Biochemist: The target is a nuclear transport factor 2 family protein from Bradyrhizobium.

Target sequence: MDRRQFVFSIVAATALSAGARDGHAECGELTSNEFVRELYEKQARLHAANAPLAADEFHALFASDLRKLMQSPRRTPNNMPVGPLLNAFFGWGVLPGMEIKVEKLALVSGNHEGPATVGVDLNYRGESHRILVHAVRENEVWLVANIIYHNGKSLVSHYRGITAR

Starting minibinder: MDKEKVAEVIEEASKFIKENPQFKEVRKFFKIIDYLDDDELKDFLKSVIAYLKQNHDPDDPKTKKLIKLLKKALKLLSE

A model of the two together, with the target as the first chain:
Amino acid sequence: MDRRQFVFSIVAATALSAGARDGHAECGELTSNEFVRELYEKQARLHAANAPLAADEFHALFASDLRKLMQSPRRTPNNMPVGPLLNAFFGWGVLPGMEIKVEKLALVSGNHEGPATVGVDLNYRGESHRILVHAVRENEVWLVANIIYHNGKSLVSHYRGITAR
Amino acid sequence: MDKEKVAEVIEEASKFIKENPQFKEVRKFFKIIDYLDDDELKDFLKSVIAYLKQNHDPDDPKTKKLIKLLKKALKLLSE
């Protein structure tokens, strides 16, 4: 008897329809690269469609420490709120509705089962832009712990109110 | 880099966008410009130039003028 079915039968047998799997492979099947690719392809589709996630769905994508920062960001040194991001996954160089192609991913450090830094090549404006995604697992769920954009700024530093001068 | 000159060119571009209704989407994009540091601003301006080349007639004199102003700002930011 398949032991995944024991646990799954209690919860997921009734959810054998496609919706019950929530767009993720079974626990333990996704590598860090597969997680980041699926995440970034979905976010690129949502961005091109100008169809942002609801706030709770959006925050659920991030590791607990980053989520807390996003919900209570620090002010900049000039006592101003941190500015808006055009898109947290892509940074400030990606205008609303812009098409973004997710190209090559590569494990930069860590391992396939987490924690990992995954390099992601994105194409927009006819140019390739490399970002680094810090992926971690919390309670068997893949989450984003940070994103380092091609200009070196990061999602964490942004919400900490750190401003380049 | 001459930050005062960058600000003057950005303000000139902003005024030009405001005066020309065909650029209303660019005007919407520009609402975030005061929140951007120099590296973010460079990246943003590159995307606005790409948007203009794709979504407007490249031979239109007003489109050419706006792209020229944005490229001038980019050059100043890169020096």
């Amino acid at each position: 008897m398949d032991r995944r079915q024991f646990v799954f039968s209690i919860v997921a047998a009734t959810a054998l329809s496609a919706g019950a799997r929530d767009g993720h492979a079974e626990c333990g099947e996704l590598t860090s690269n597969e997680f980041v690719r699926e995440l970034y392809e979905k976010q690129a589709r949502l961005h091109a469609a100008n169809a942002p996630l609801a706030a709770d769905e959006f925050h659920a994508l991030f590791a607990s420490d980053l989520r807390k920062l996003m919900q209570s960001p620090r002010r900049t040194p000039n006592n101003m709120p941190v500015g808006p991001l055009l898109n947290a996954f892509f940074g400030w160089g990606v205008l609303p509705g812009m098409e973004i192609k997710v190209e090559k991913l590569a494990l930069v450090s860590g391992n396939h089962e987490g924690p990992a830094t995954v390099g992601v090549d994105l194409n927009y404006r006819g140019e390739s832009h490399r970002i680094l995604v810090h992926a971690v697992r919390e309670n068997e769920v893949w989450l984003v712990a940070n994103i380092i954009y091609h200009n070196g700024k990061s999602l964490v530093s942004h919400y900490r109110g750190i401003t380049a001068r | 880099m001459d930050k005062e000159k960058v600000a003057e060119v950005i303000e000139e571009a902003s005024k030009f966008i405001k005066e020309n209704p065909q650029f209303k989407e660019v005007r919407k994009f520009f609402k975030i410009i005061d929140y951007l540091d120099d590296d973010e601003l460079k990246d943003f301006l590159k995307s606005v130039i790409a948007y203009l080349k794709q979504n407007h007639d490249p031979d239109d004199p007003k489109t050419k003028k706006l792209i020229k102003l944005l490229k001038k700002a980019l050059k100043l930011l890169s020096e």

Structural biologist: Every structure and outcome here comes from a computer prediction, not from an experiment.

Biochemist: In round one, does E40F/K46R/S47K give the target a stronger partner?

Structural biologist: No, a far weaker one is predicted, with no reliable pose. In the binder's third helix, E40 originally pairs with target K153, K46 rests against target R125, and S47 hydrogen-bonds to R125 and the target's G93 backbone. Phenylalanine cannot form that salt bridge, and lysine may crowd the serine's site.

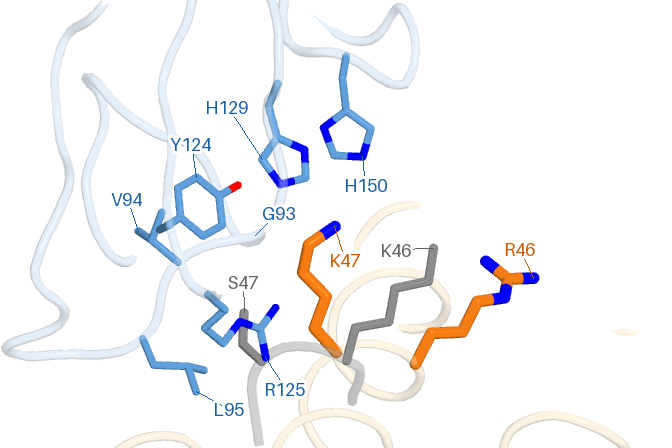
Binder edits S47K/K46R near target G93, L95 and R125, with old side chains gray, new ones orange and target residues blue. In every panel, a dashed line is a polar contact in that particular model; the discussion ignores those that don't recur across predictions.

Biochemist: Does binding rise after Y35I/D43Y/K46E?

Structural biologist: No, predicted binding falls sharply. Binder Y35 lies against target G83 and P84, while binder D43 forms a salt bridge with target R125. Losing that ring and that acid could both hurt, though the new placement is uncertain.

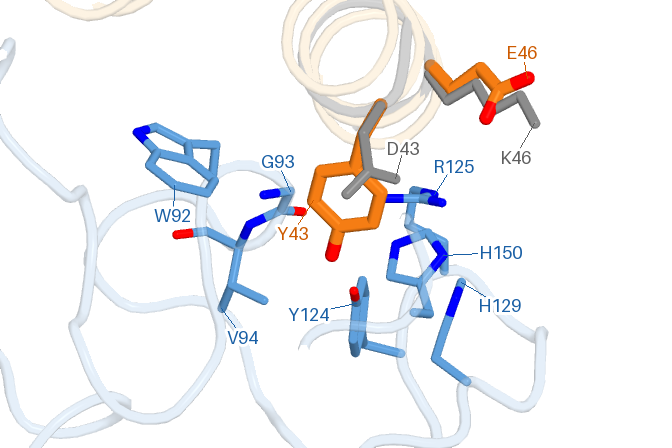
D43Y/K46E laid onto the earlier pose, near target G93, R125 and H150.

Biochemist: Will I32V/S47V/Y51M let the binder engage more strongly?

Structural biologist: No, less strongly in the model, and the new contacts are unclear. Binder I32 originally meets target P84 and L86, and binder Y51 meets target L95. Both side chains shrink, and valine at 47 lacks the hydrogen-bonding hydroxyl, so any of these edits could contribute.

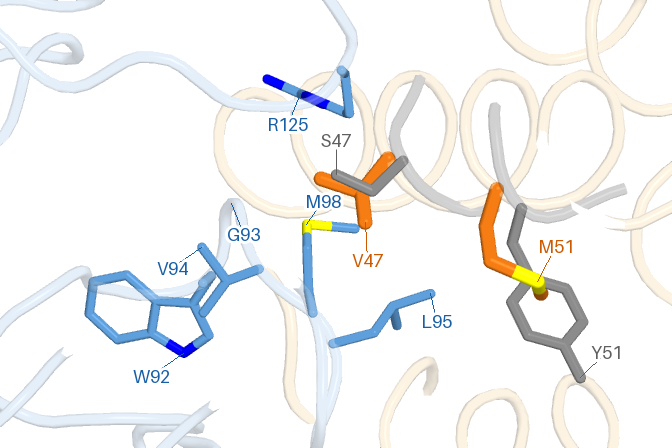
S47V/Y51M beside target G93, L95, M98 and R125.

Biochemist: After K46W/S47I, does binding go down?

Structural biologist: Yes, it is predicted to drop steeply, leaving no dependable pose. Both original residues touch target R125, and larger hydrophobic groups may fit poorly beside that charged side chain and the neighboring loop backbone.

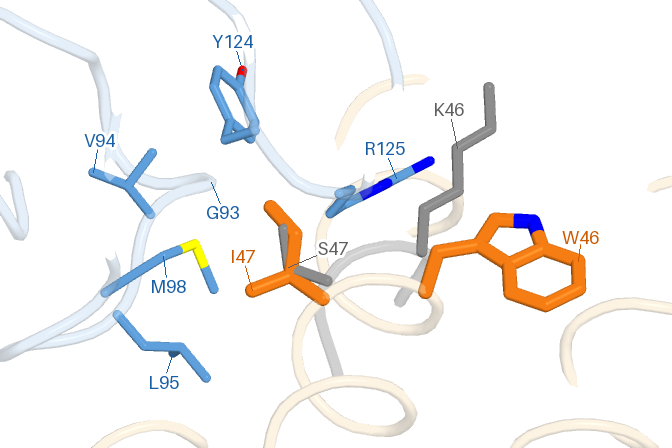
S47I/K46W near target G93, L95 and R125.

Biochemist: Briefly, what does F29Y/D43E/F44Y do to binding?

Structural biologist: It impairs predicted binding. Both binder phenylalanines contact target L95, and F29 also reaches target P96. Hydroxyls may be unwelcome on that nonpolar patch, and a longer acid may misalign with target R125, but the pose is too uncertain to tell.

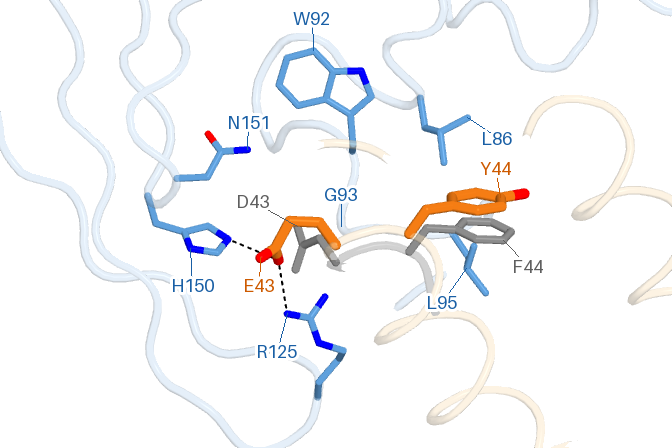
D43E/F44Y among target L86, L95 and R125.

Biochemist: Does E40Y/S47D make a stronger partner?

Structural biologist: No, a much weaker one is expected, without a settled pose. Binder E40 lies against target W92 and pairs with target K153, and tyrosine removes its charge. Aspartate at 47 may also bring charge too close to the target's G93 backbone.

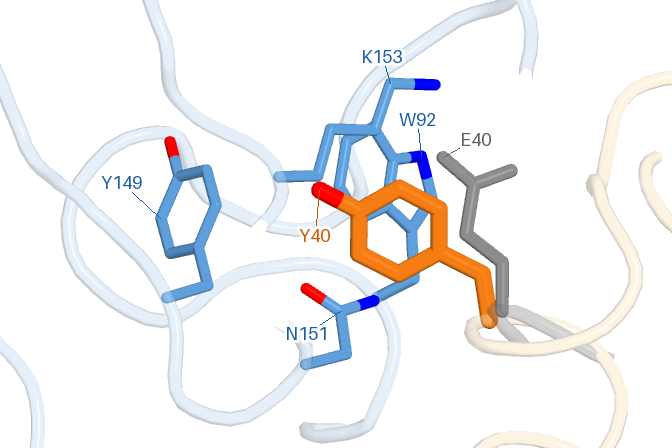
E40Y superimposed on the earlier pose, near target W92 and K153.

Biochemist: Still from the starting design, does binding rise with L36M/A50D?

Structural biologist: Yes, computed binding rises, and this becomes the working design. Binder loop position 36 still touches target W92, position 50 still touches target R125, and binder S47 gains contact with target M98. Flexible methionine may suit the tryptophan ring, and aspartate may complement the arginine, although no salt bridge appears. Neither edit is tested alone.

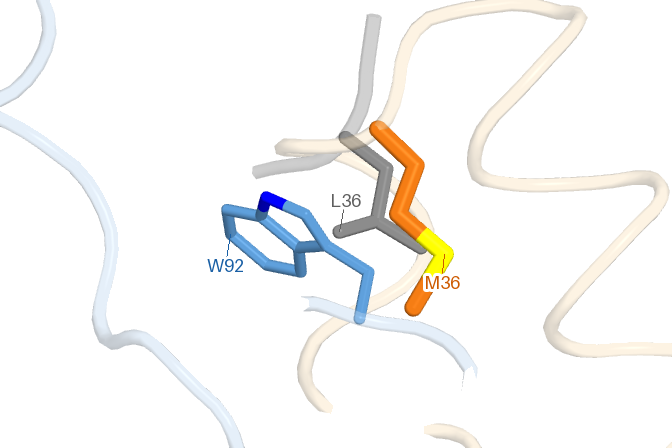
L36M beside target W92.

Biochemist: Will F29Y/D39E make it engage more strongly?

Structural biologist: No, less strongly, by prediction. Binder Y29 keeps target L95 and P96 and adds L86, but binder F44 loses L86, and binder D43 trades target G93 and Y124 for H150. Either acid at 39 only grazes target N151. Both variants with F29Y fare worse, suggesting its hydroxyl is a liability.

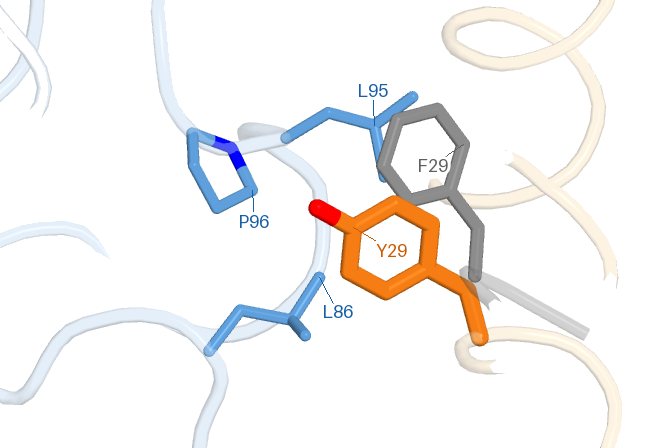
F29Y against target L86, L95 and P96.

Biochemist: Does binding go down after S47G/Y51V?

Structural biologist: No, it stays about level in the model, so neither edit is kept. Glycine gives up the serine's hydrogen bonds, while valine retains target L95 and adds M98. A new salt bridge from binder D37 to target K153 may help compensate.

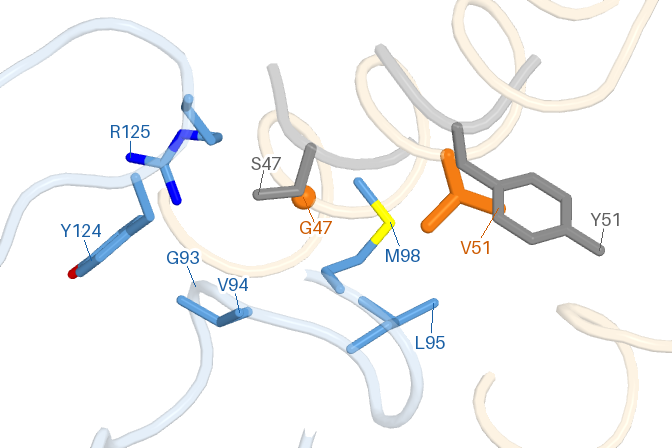
S47G/Y51V near target G93, L95, M98 and R125.

Biochemist: And the effect of E40Q/D50N?

Structural biologist: It impairs modelled binding. The amides still touch target W92 and R125 respectively, but position 40 loses its salt bridge to target K153 and its hydrogen bond to target N151. Since the shapes hardly change, negative charge probably matters at one or both positions.

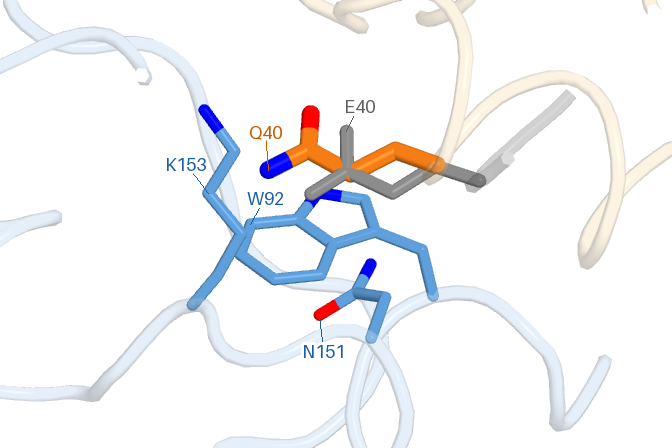
E40Q beside target W92, N151 and K153.

Biochemist: Does D37E/D38A/E40A give the target a stronger partner?

Structural biologist: No, the prediction is a far weaker one with no trustworthy placement. Binder D37 and E40 both hydrogen-bond to target N151 beforehand, whereas binder D38 has no stable contact. Every variant replacing E40 fares worse, which points to that acid without isolating it.

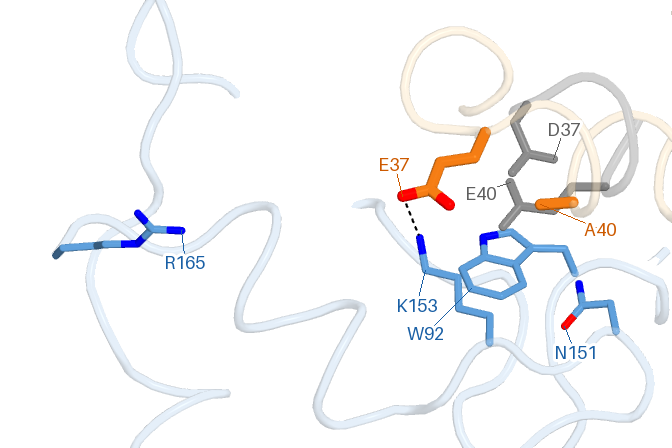
E40A/D37E near target W92, N151, K153 and R165.

Biochemist: Does binding rise after F29R/I32V?

Structural biologist: No, it is computed to fall a long way, and the pose is unresolved. Between them, the original residues cover target P84, L86, L95 and P96. A charged arginine and a shorter valine probably cover that hydrophobic surface poorly.

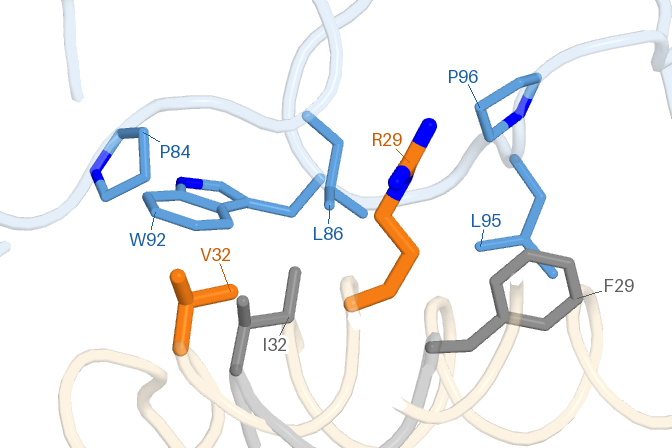
F29R/I32V facing target P84, L86, L95 and P96.

Biochemist: Will S47G/L74I let it engage more strongly?

Structural biologist: Yes, more strongly in the prediction, and both edits join the working design. Glycine again sheds the serine's hydrogen bonds and only brushes the target. Binder Y35, D43 and Y51 gain contacts with target P81, H150 and M98 respectively, perhaps because the helix has room to settle. Position 74, in the fourth helix, has no stable target contact but could act indirectly.

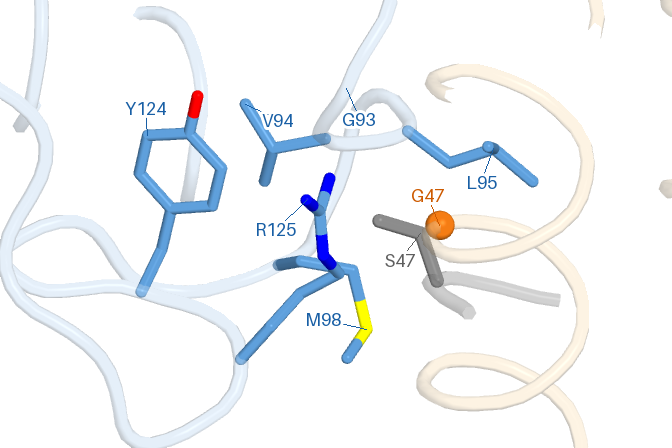
S47G beside target G93, L95 and R125.

Biochemist: After F29W/Y51V, does binding go down?

Structural biologist: Yes, predicted binding drops greatly. Both positions keep their hydrophobic partners. Elsewhere, binder E40 loses a hydrogen bond to target W92, and the salt bridge with target R125 shifts from binder D43 to D50. These changes do not clearly explain so large a loss.

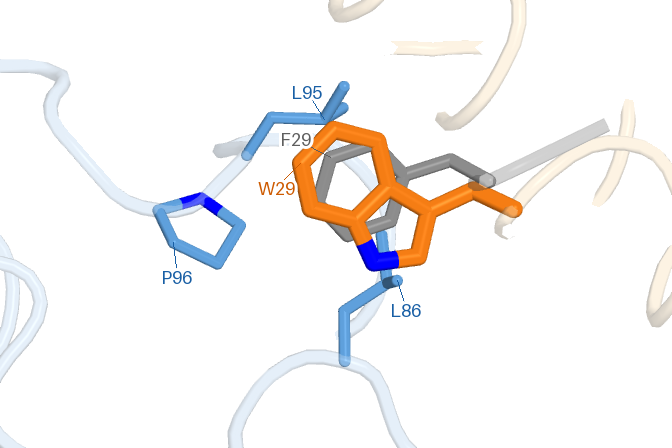
F29W against target L86, L95 and P96.

Biochemist: Briefly, F29W/L52V/P58T and binding?

Structural biologist: It improves predicted binding, and all three edits are kept. Tryptophan touches target L86, L95 and P96, just as phenylalanine does, while binder positions 52 and 58 make no lasting target contact. Binder D43 gains a hydrogen bond to the target's G93 backbone, and binder Y35 loses target P81. The contrast with the previous round suggests that the accompanying edits matter, so tryptophan cannot take the credit alone.

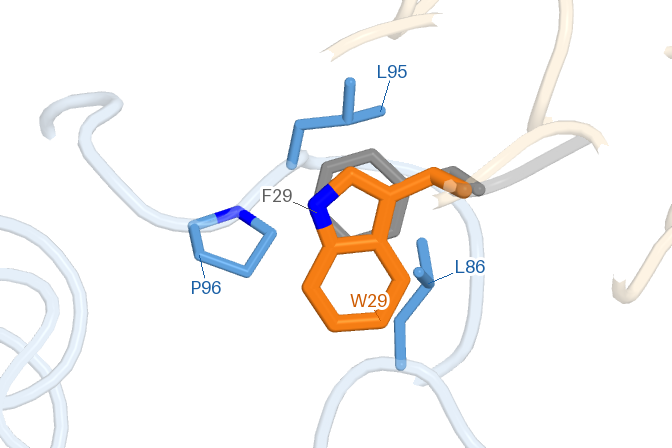
F29W with target L86, L95 and P96.

Biochemist: Does E25S/Y51F make a stronger partner?

Structural biologist: No, an equivalent one is predicted, so the working design stands. Serine loses a glancing contact with target N50, and phenylalanine keeps target L95 and M98. The hydroxyl of binder Y51 therefore looks dispensable.

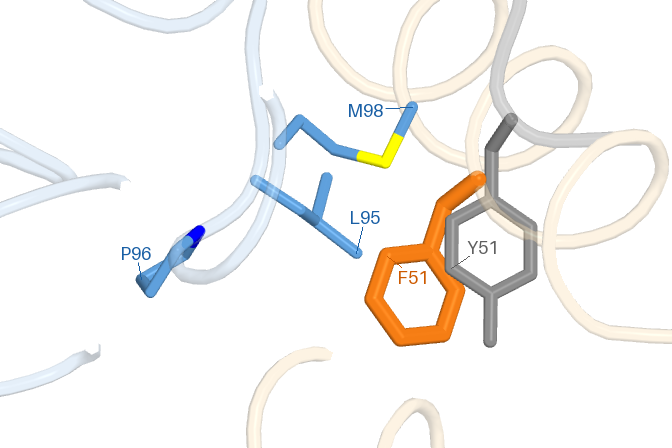
Y51F near target L95, P96 and M98.

Biochemist: Which design is best overall?

Structural biologist: The one carrying F29W/L36M/S47G/A50D/L52V/P58T/L74I, which has a confidently modelled interface and far better predicted binding than the start.

Final sequence: MDKEKVAEVIEEASKFIKENPQFKEVRKWFKIIDYMDDDELKDFLKGVIDYVKQNHDTDDPKTKKLIKLLKKAIKLLSE

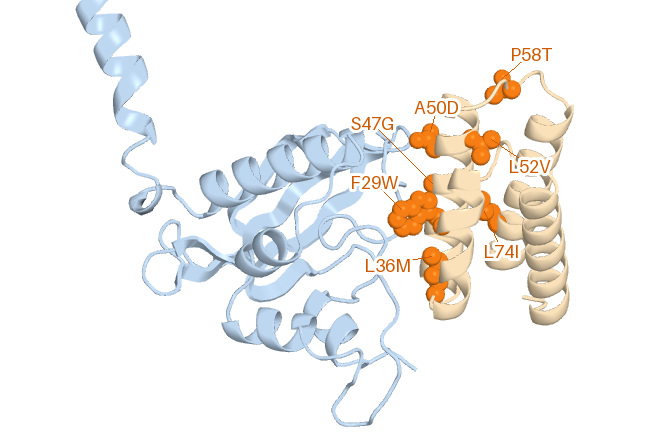
The final complex, with the target pale blue, the binder pale orange and side chains that differ from the start as orange spheres.

Biochemist: What does this target want from a binder?

Structural biologist: The predictions favor hydrophobic cover for its loops, with acids facing its basic residues. Aromatic side chains at binder positions 29, 44 and 51 surround target L95 and extend to L86, P96 and M98. Binder I32 and Y35 cover target P84, and binder M36 rests on target W92. Binder D37 and E40 pair with target K153, while binder D43 pairs with target R125, with binder K46 and D50 alongside. Position 47 does best small, as glycine or serine.

The predictions disfavor removing the interface acids, enlarging 47, or putting tyrosine or arginine at 29. Valine at 51 is tolerated in one setting but accompanies a large loss in another, so a ring looks safer. Because every round combines edits, these preferences remain inferences.